# Shaping a helical minibinder to a helix-turn-helix protein

How do you hold on to a surface that is oily in one place and charged in the next? Our target, a helix-turn-helix protein from Oscillospiraceae, presents aromatic and aliphatic side chains on its helices, right beside an acidic loop. A binder must cover the nonpolar surface without stranding polar groups that would otherwise bond to water.

The target sequence: MSNKISEENERYMQNLLCNIRLLRLEAGLSVKEMANIVGMEESLLLRLEAGEQADEFDSGHIFRYCHYFHVHPNELFGGWPIRRNAPPEP

The starting binder, a 93-residue miniprotein: SLAEEYAEEVVEREPKTAEEFINATVDVLIENGVIESEEEREEIIEELAEDGFGEFLEELEEESEEEREDPFPSAAGFLLAFIIRDIIRRKSR

Here is the predicted structure of the unmutated complex.
Amino acid sequence: MSNKISEENERYMQNLLCNIRLLRLEAGLSVKEMANIVGMEESLLLRLEAGEQADEFDSGHIFRYCHYFHVHPNELFGGWPIRRNAPPEP
Amino acid sequence: SLAEEYAEEVVEREPKTAEEFINATVDVLIENGVIESEEEREEIIEELAEDGFGEFLEELEEESEEEREDPFPSAAGFLLAFIIRDIIRRKSR
């Protein structure tokens, strides 16, 4: 329950917000297109990409980013660039 | 927040497998009155086991076998807090 735990969560949150913006830009998608893909309001995505933490952002959105971009959640919580070469399946 | 506190309780139990994480999460939710029925228990277990959280836990389990440090305990807690918050909000409607 220390400052260390809160600091790590804030770092993960900032990484998450940065990564979803950079993934969208890298894919060449508009904010409106990205919001439709992950099932959120365009205005919510604009706030998230500006670095605002919003209560409306939920785990379902996170999982949809993961599915669309073929990444795992721990990759979204890490620093840019995102590793996309998960171990190949046998 | 309550979600962060509950997620921290789960992490403090030091689950070592995906199954242990899921069971500990359900136990914490029951102990704190978030869920009460067997139907709710099964719904939450299924939700936690599917989707991206299950895959994340399996990856965490594999990495703990190969690394000397646990690189993901706070990341697991962070994602779990999101999920618990969503569960609490769903039950309060």

Every structure here is a model, and every verdict on binding is a prediction drawn from it, not a measurement.

The binder faces the site mainly with helices 4 and 5. Each mutant carries its substitutions on the incumbent, the best binder so far, and is compared with it. We keep them only if the prediction improves.

## 1. F78L and F82Y

We begin on binder helix 5, where F78 lies against target N9, Y12, M13 and F77, and F82 against target M13, F57, D58, S59 and I62. The pair is predicted to impair binding. Leucine loses M13, while tyrosine keeps only M13. Both cover less of the target, and either could be responsible.

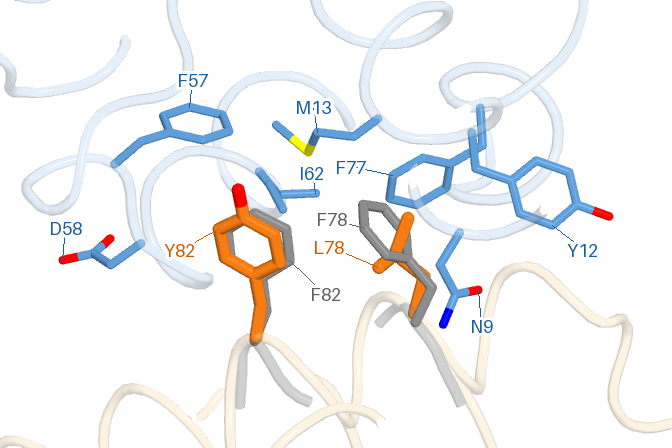
F82Y and F78L near target Y12, M13, F57 and F77, with old side chains gray, new ones orange and target residues blue. Here and below, any dashes link polar atoms that lie close in one sampled model; the description keeps to bonds found in a majority of the models.

## 2. D51E, E59Q and I83T

Binder D51 and I83 touch target F63, and binder E59 grazes target H72. Predicted affinity falls. E51 keeps F63 and Q59 settles against H72, but T83 leaves F63 and only brushes target S59. Lost nonpolar cover is a plausible cause.

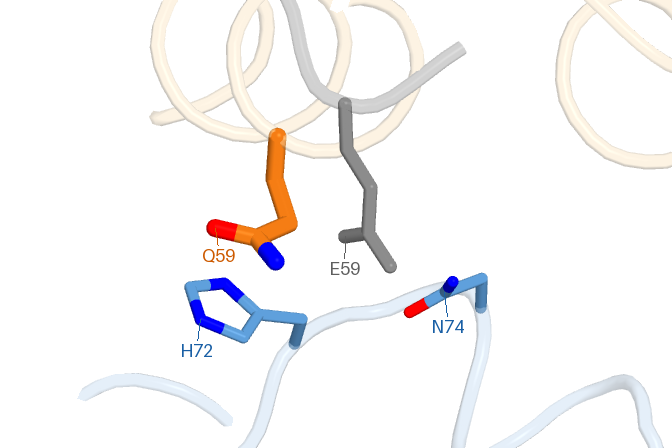
E59Q beside target H72 and N74.

## 3. F72I, A75S and S92L

Of these binder residues, only A75 steadily touches the target, at Y12. The mutant is predicted to be neutral. S75 keeps Y12 and adds target F77, apparently to little effect, while the two loop positions stay clear.

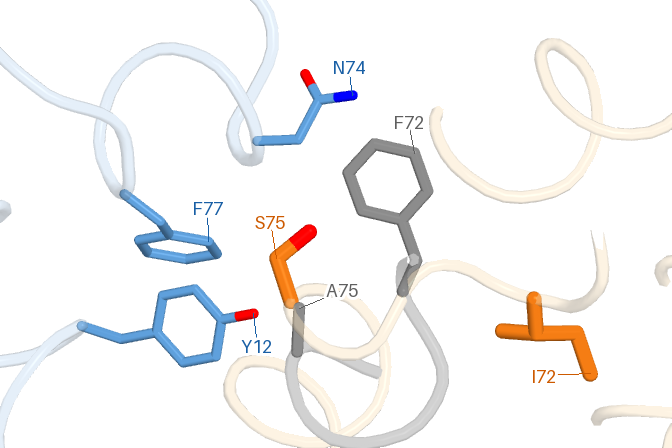
A75S and F72I with target Y12, N74 and F77.

## 4. F56N, F78W and D86N

Binder F56 rests on target P73 and N74, and F78 fills its nonpolar patch. Binder D86 hydrogen-bonds to target S59, close to the like charge of D58. Predicted affinity falls sharply, and the model cannot place the binder reliably. Removing one ring while enlarging another may spoil the fit, but we cannot separate the causes.

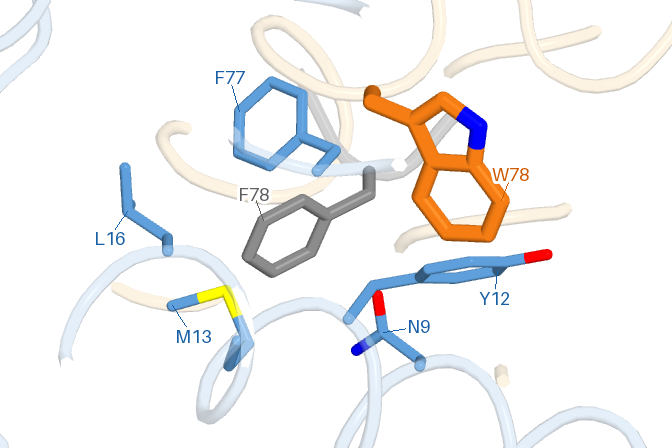
F78W among target N9, Y12, M13, L16 and F77.

## 5. D51E, F53R and I83V

All three original residues touch target F63. Predicted binding holds steady. R53 and V83 retain F63, and E51 moves to target H67, making a backbone hydrogen bond. R53 also approaches the like charge of target R64, and binder S74 loses its bond to target Y12. Gains and losses may cancel.

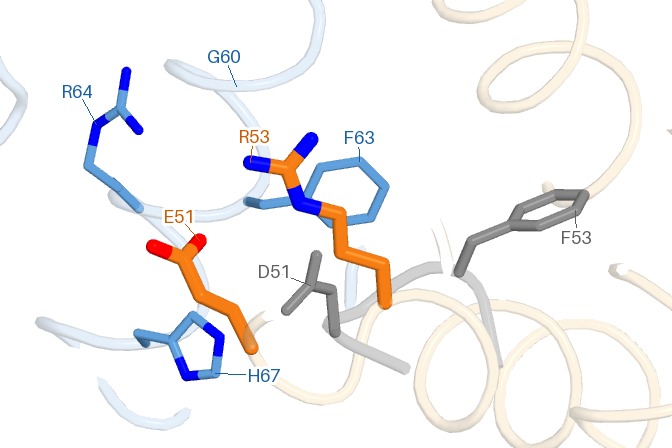
F53R and D51E near target F63, R64 and H67.

## 6. S37A and I88L

Binder S37 lies in a loop and I88 in helix 5, neither in lasting contact with the target. Predicted affinity stays level. The replacements also sit outside the interface, which probably explains it.

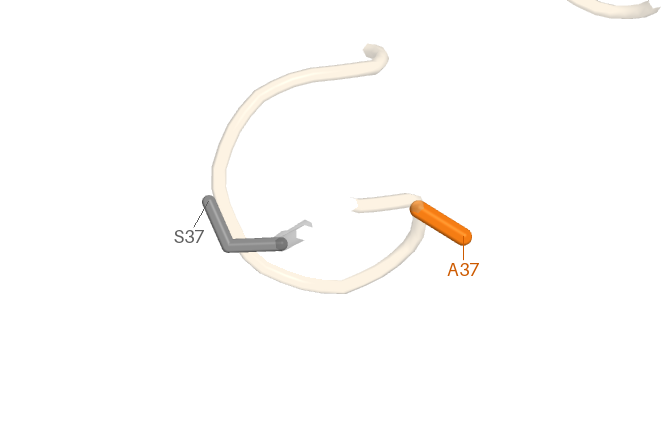
S37A, with the old binder overlaid on the new pose and no target residue near enough to draw.

## 7. G52M, E55L and F82R

On binder helix 4, G52 skims target F63 and E55 is uninvolved; on helix 5, F82 spans target M13 and the acidic loop. The combination is predicted to be neutral. R82 keeps M13 and hydrogen-bonds to the backbone of target F57, while M52 covers target F63 and H67. Either might offset the missing ring, so phenylalanine at 82 looks replaceable in this setting.

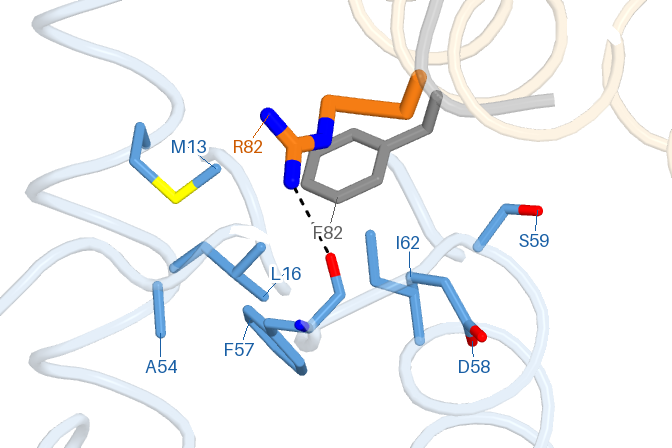
F82R with target M13, F57, D58, S59 and I62.

## 8. E8K and E14L

Binder E8, on helix 1, leans against target I5, while E14 sits in a loop, out of contact. Predicted binding hardly moves. Lysine still touches I5, suggesting that this contact depends little on charge.

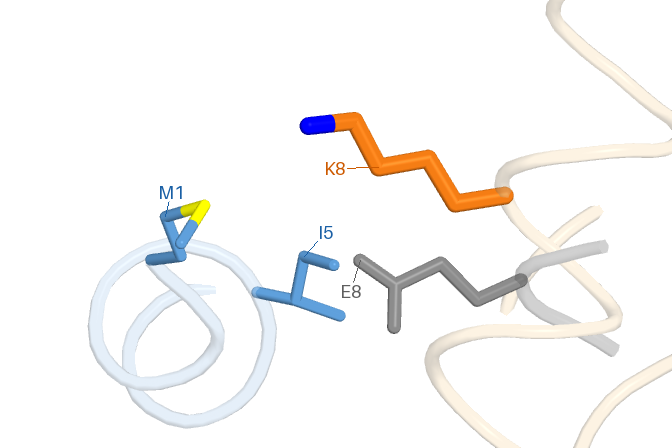
E8K beside target M1 and I5.

## 9. E59R and S74D

Binder E59 lies at the edge of target H72, and S74 hydrogen-bonds to target E8 and Y12. The predicted effect is neutral. D74 still touches Y12, but loses those bonds and brings negative charge near target E8, while R59 meets H72. Perhaps the bonds add little, or arginine compensates.

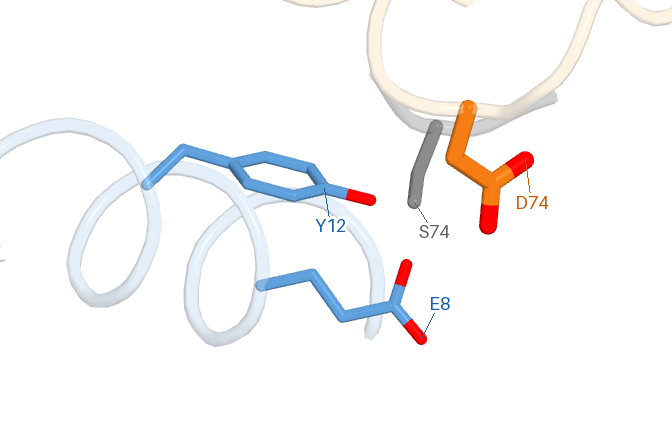
S74D facing target E8 and Y12.

## 10. F78N and R85H

Binder F78 covers target Y12, M13 and F77, and R85 hydrogen-bonds to the backbone of target F57. The mutant is predicted to be strongly deleterious, and no dependable complex emerges. Asparagine is probably a poor match for the oily patch, and histidine may be too short to reach the loop.

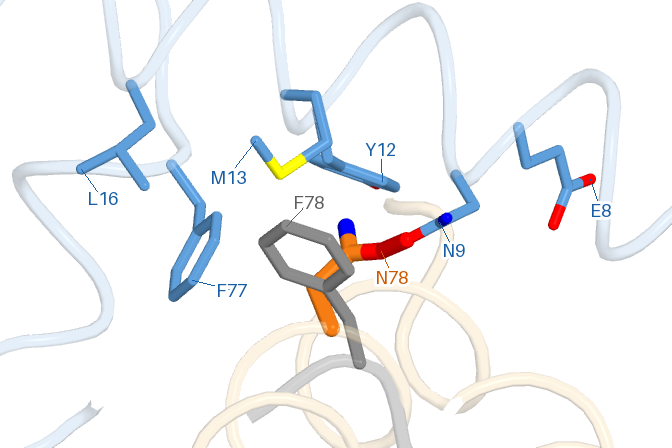
F78N among target N9, Y12, M13, L16 and F77.

## 11. F78L and F82V

We return to the two helix 5 rings, which both touch target M13. Predicted affinity drops. L78 keeps the partners phenylalanine had, but V82 reaches only target D58 and S59. Valine's short reach may matter; so may F78L, which this mutant shares with mutant 1.

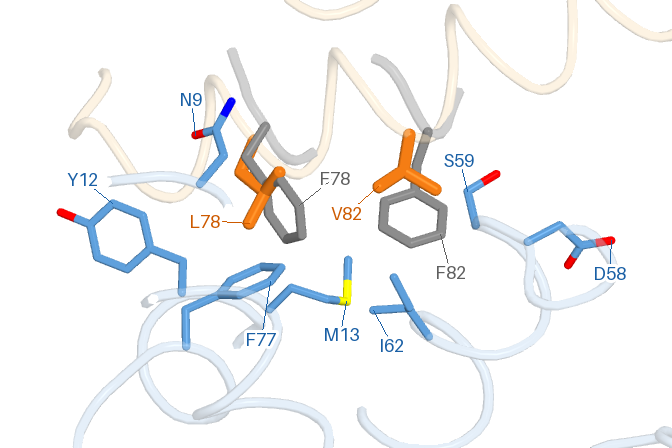
F82V and F78L with target Y12, M13, D58, S59 and F77.

## 12. D51E and E59D

Binder D51 touches target F63, and E59 just reaches target H72. These charge-preserving substitutions leave predicted binding essentially unchanged. E51 drifts out of contact as D59 meets H72, suggesting a tolerant rim. The starting binder remains the incumbent.

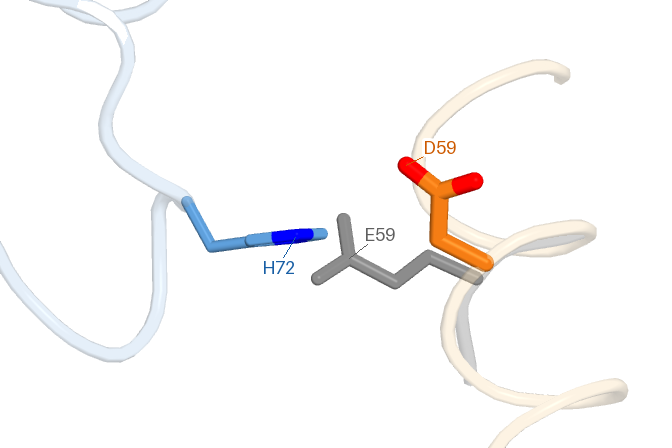
E59D near target H72, with the old binder overlaid on the new pose.

## 13. G52P and F56Y

Both positions are on binder helix 4: G52 skims target F63, and F56 rests on target P73 and N74. The pair is predicted to improve binding and becomes the incumbent. Tyrosine keeps those contacts, adds target H72 and hydrogen-bonds to N74. Proline lies against F63 and may steady the start of the helix, where its rigid ring is easily accommodated. Binder F78 also gains target L16. Either substitution could supply the benefit.

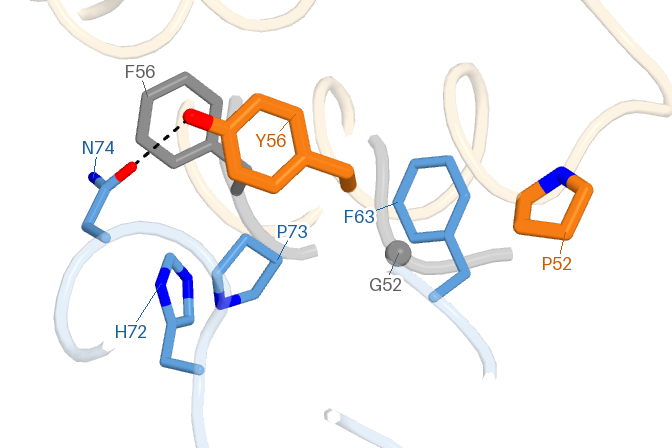
F56Y and G52P against target F63, H72, P73 and N74.

## 14. S74W and F78A

Binder S74 bonds to target E8 and Y12, and F78 now spans target N9, Y12, M13, L16 and F77. Predicted affinity plunges. W74 spreads over target I5, E8, N9 and Y12 and hydrogen-bonds to N9, but A78 retains only F77, and binder A75 loses Y12. A ring added at the edge apparently cannot replace the central one, and may itself disturb the fit.

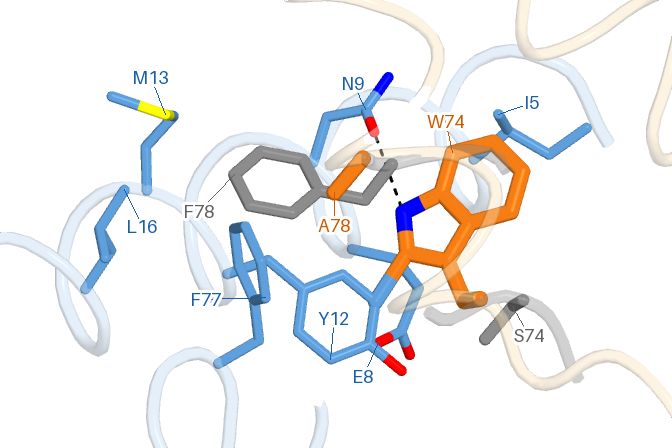
S74W and F78A with target I5, E8, N9, Y12, M13 and F77.

## 15. L60M, E63T and L79V

Binder L60 and E63 graze target H72, with L60 also near N74, while L79 touches target F63 and F77. The mutant is predicted to be deleterious. V79 keeps both rings, M60 meets N74 and T63 loses contact. Binder Y56 fits less closely against N74, and F78 loses target L16, so the helices may be seated less well.

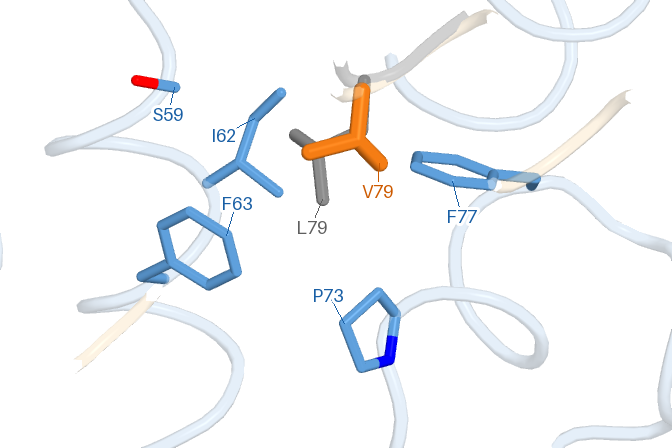
L79V among target S59, I62, F63, P73 and F77.

## 16. D51F, Y56Q and L79A

Binder D51 brushes target F63, Y56 covers target H72, P73 and N74, and L79 sits between target F63 and F77. These substitutions are predicted to impair binding severely, and the binder's placement becomes uncertain. As in mutant 4, an amide replaces the ring at 56, though shrinking L79 could also leave a costly cavity.

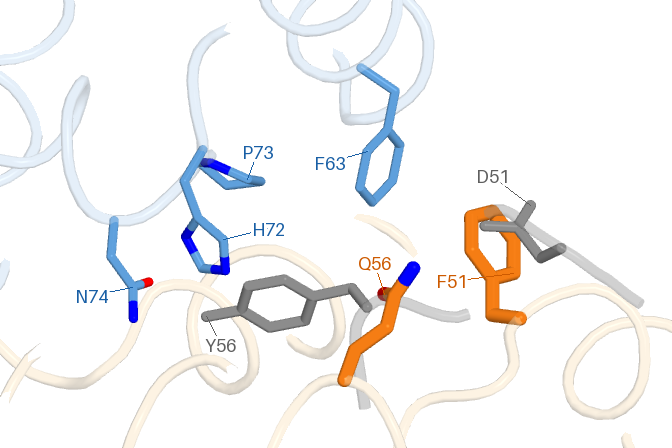
Y56Q and D51F near target F63, H72, P73 and N74, with the mutant overlaid on the earlier design's pose.

## 17. E8Q, I22V and P52G

Binder E8 touches target I5, I22 lies away from the interface, and P52 rests on target F63. Predicted affinity declines. Q8 keeps I5, but G52 only grazes target F63 and H67, and binder F78 loses target L16. This suggests that proline contributes, although I22V could act through the binder's fold.

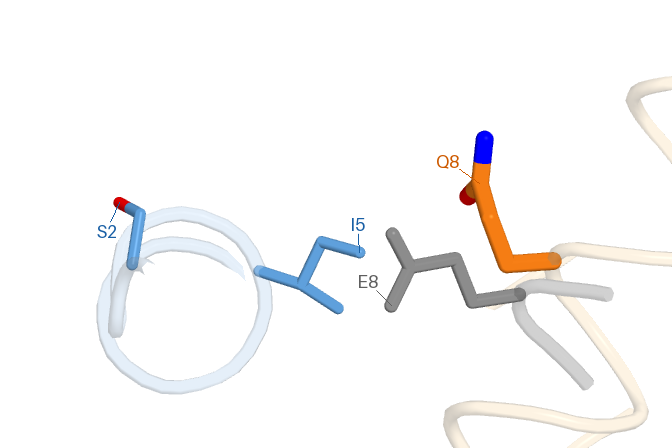
E8Q beside target S2 and I5.

## 18. E4P, E8Q and A75M

On binder helix 1, E4 hydrogen-bonds to target N9 and E8 touches target I5. Binder A75 contacts target Y12 and makes a backbone hydrogen bond with it. Predicted affinity rises, and this mutant takes over as the incumbent. P4 gives up the bond to N9, and Q8 keeps I5. M75 stretches across target Y12, N74 and F77, while binder L79 regains target P73. Methionine filling spare nonpolar space is the likeliest explanation, though it is not tested alone.

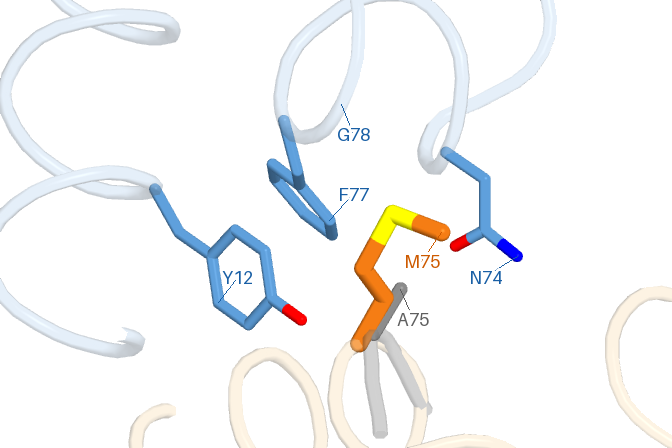
A75M with target Y12, N74, F77 and G78.

## 19. P52A, Y56F and E59D

Binder P52 rests on target F63, Y56 hydrogen-bonds to target N74, and E59 grazes target H72. Predicted affinity falls steeply. A52 keeps F63 and D59 gains a hydrogen bond to H72, but F56 loses both H72 and the bond to N74. Since E59D is tolerated in mutant 12, losing the hydroxyl, the proline or both is the probable cause.

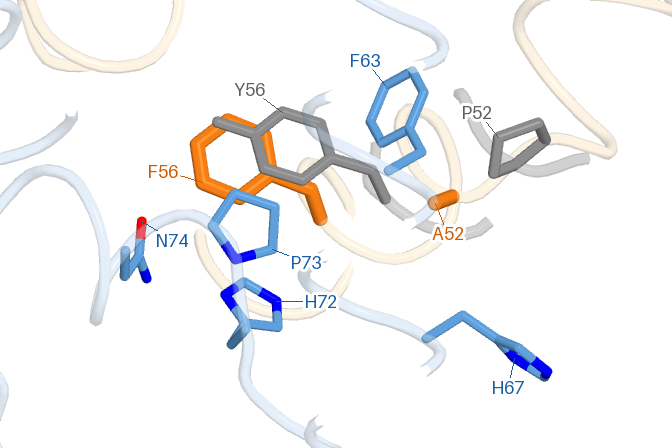
Y56F and P52A with target F63, H67, H72, P73 and N74.

## What this target wants

The best design is mutant 18, carrying E4P, E8Q, G52P, F56Y and A75M. It is predicted to bind far better than the start, with a confidently modelled interface.

Its sequence: SLAPEYAQEVVEREPKTAEEFINATVDVLIENGVIESEEEREEIIEELAEDPFGEYLEELEEESEEEREDPFPSMAGFLLAFIIRDIIRRKSR

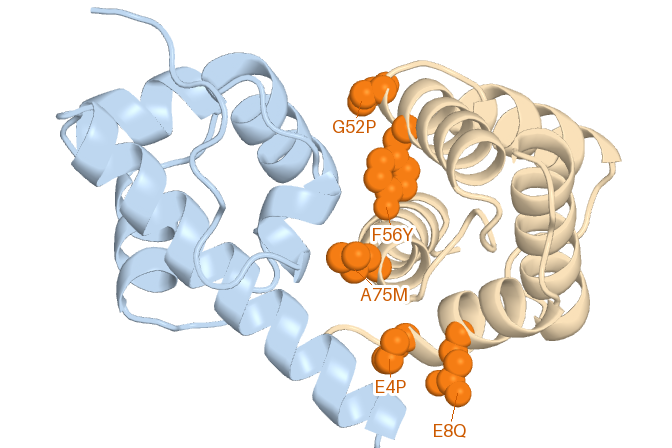
The final complex, with the target pale blue, the binder pale orange and side chains that differ from the start as orange spheres.

The predictions favor a nonpolar center on binder helix 5: phenylalanine at 78 against target Y12, M13 and F77, leucine at 79 against target F63, P73 and F77, and methionine at 75 reaching from target Y12 to N74. Binder position 82 seems to need reach toward target M13 and F57, which phenylalanine provides and arginine can approximate.

On helix 4, they favor proline at 52, beside F53 on target F63, and tyrosine at 56, offering a ring to target P73 and a hydroxyl to N74.

Polar groups line the edges. Binder R85 and R89 hydrogen-bond to the backbone of the acidic loop, R85 forms a salt bridge with target D55, and binder D86 bonds to target S59. Charge appears negotiable at binder positions 8 and 59.

The predictions argue against replacing F78, shrinking L79, putting an amide at 56, or giving up P52 and Y56. Because these substitutions come in groups, the pattern is firmer than the case for any single residue.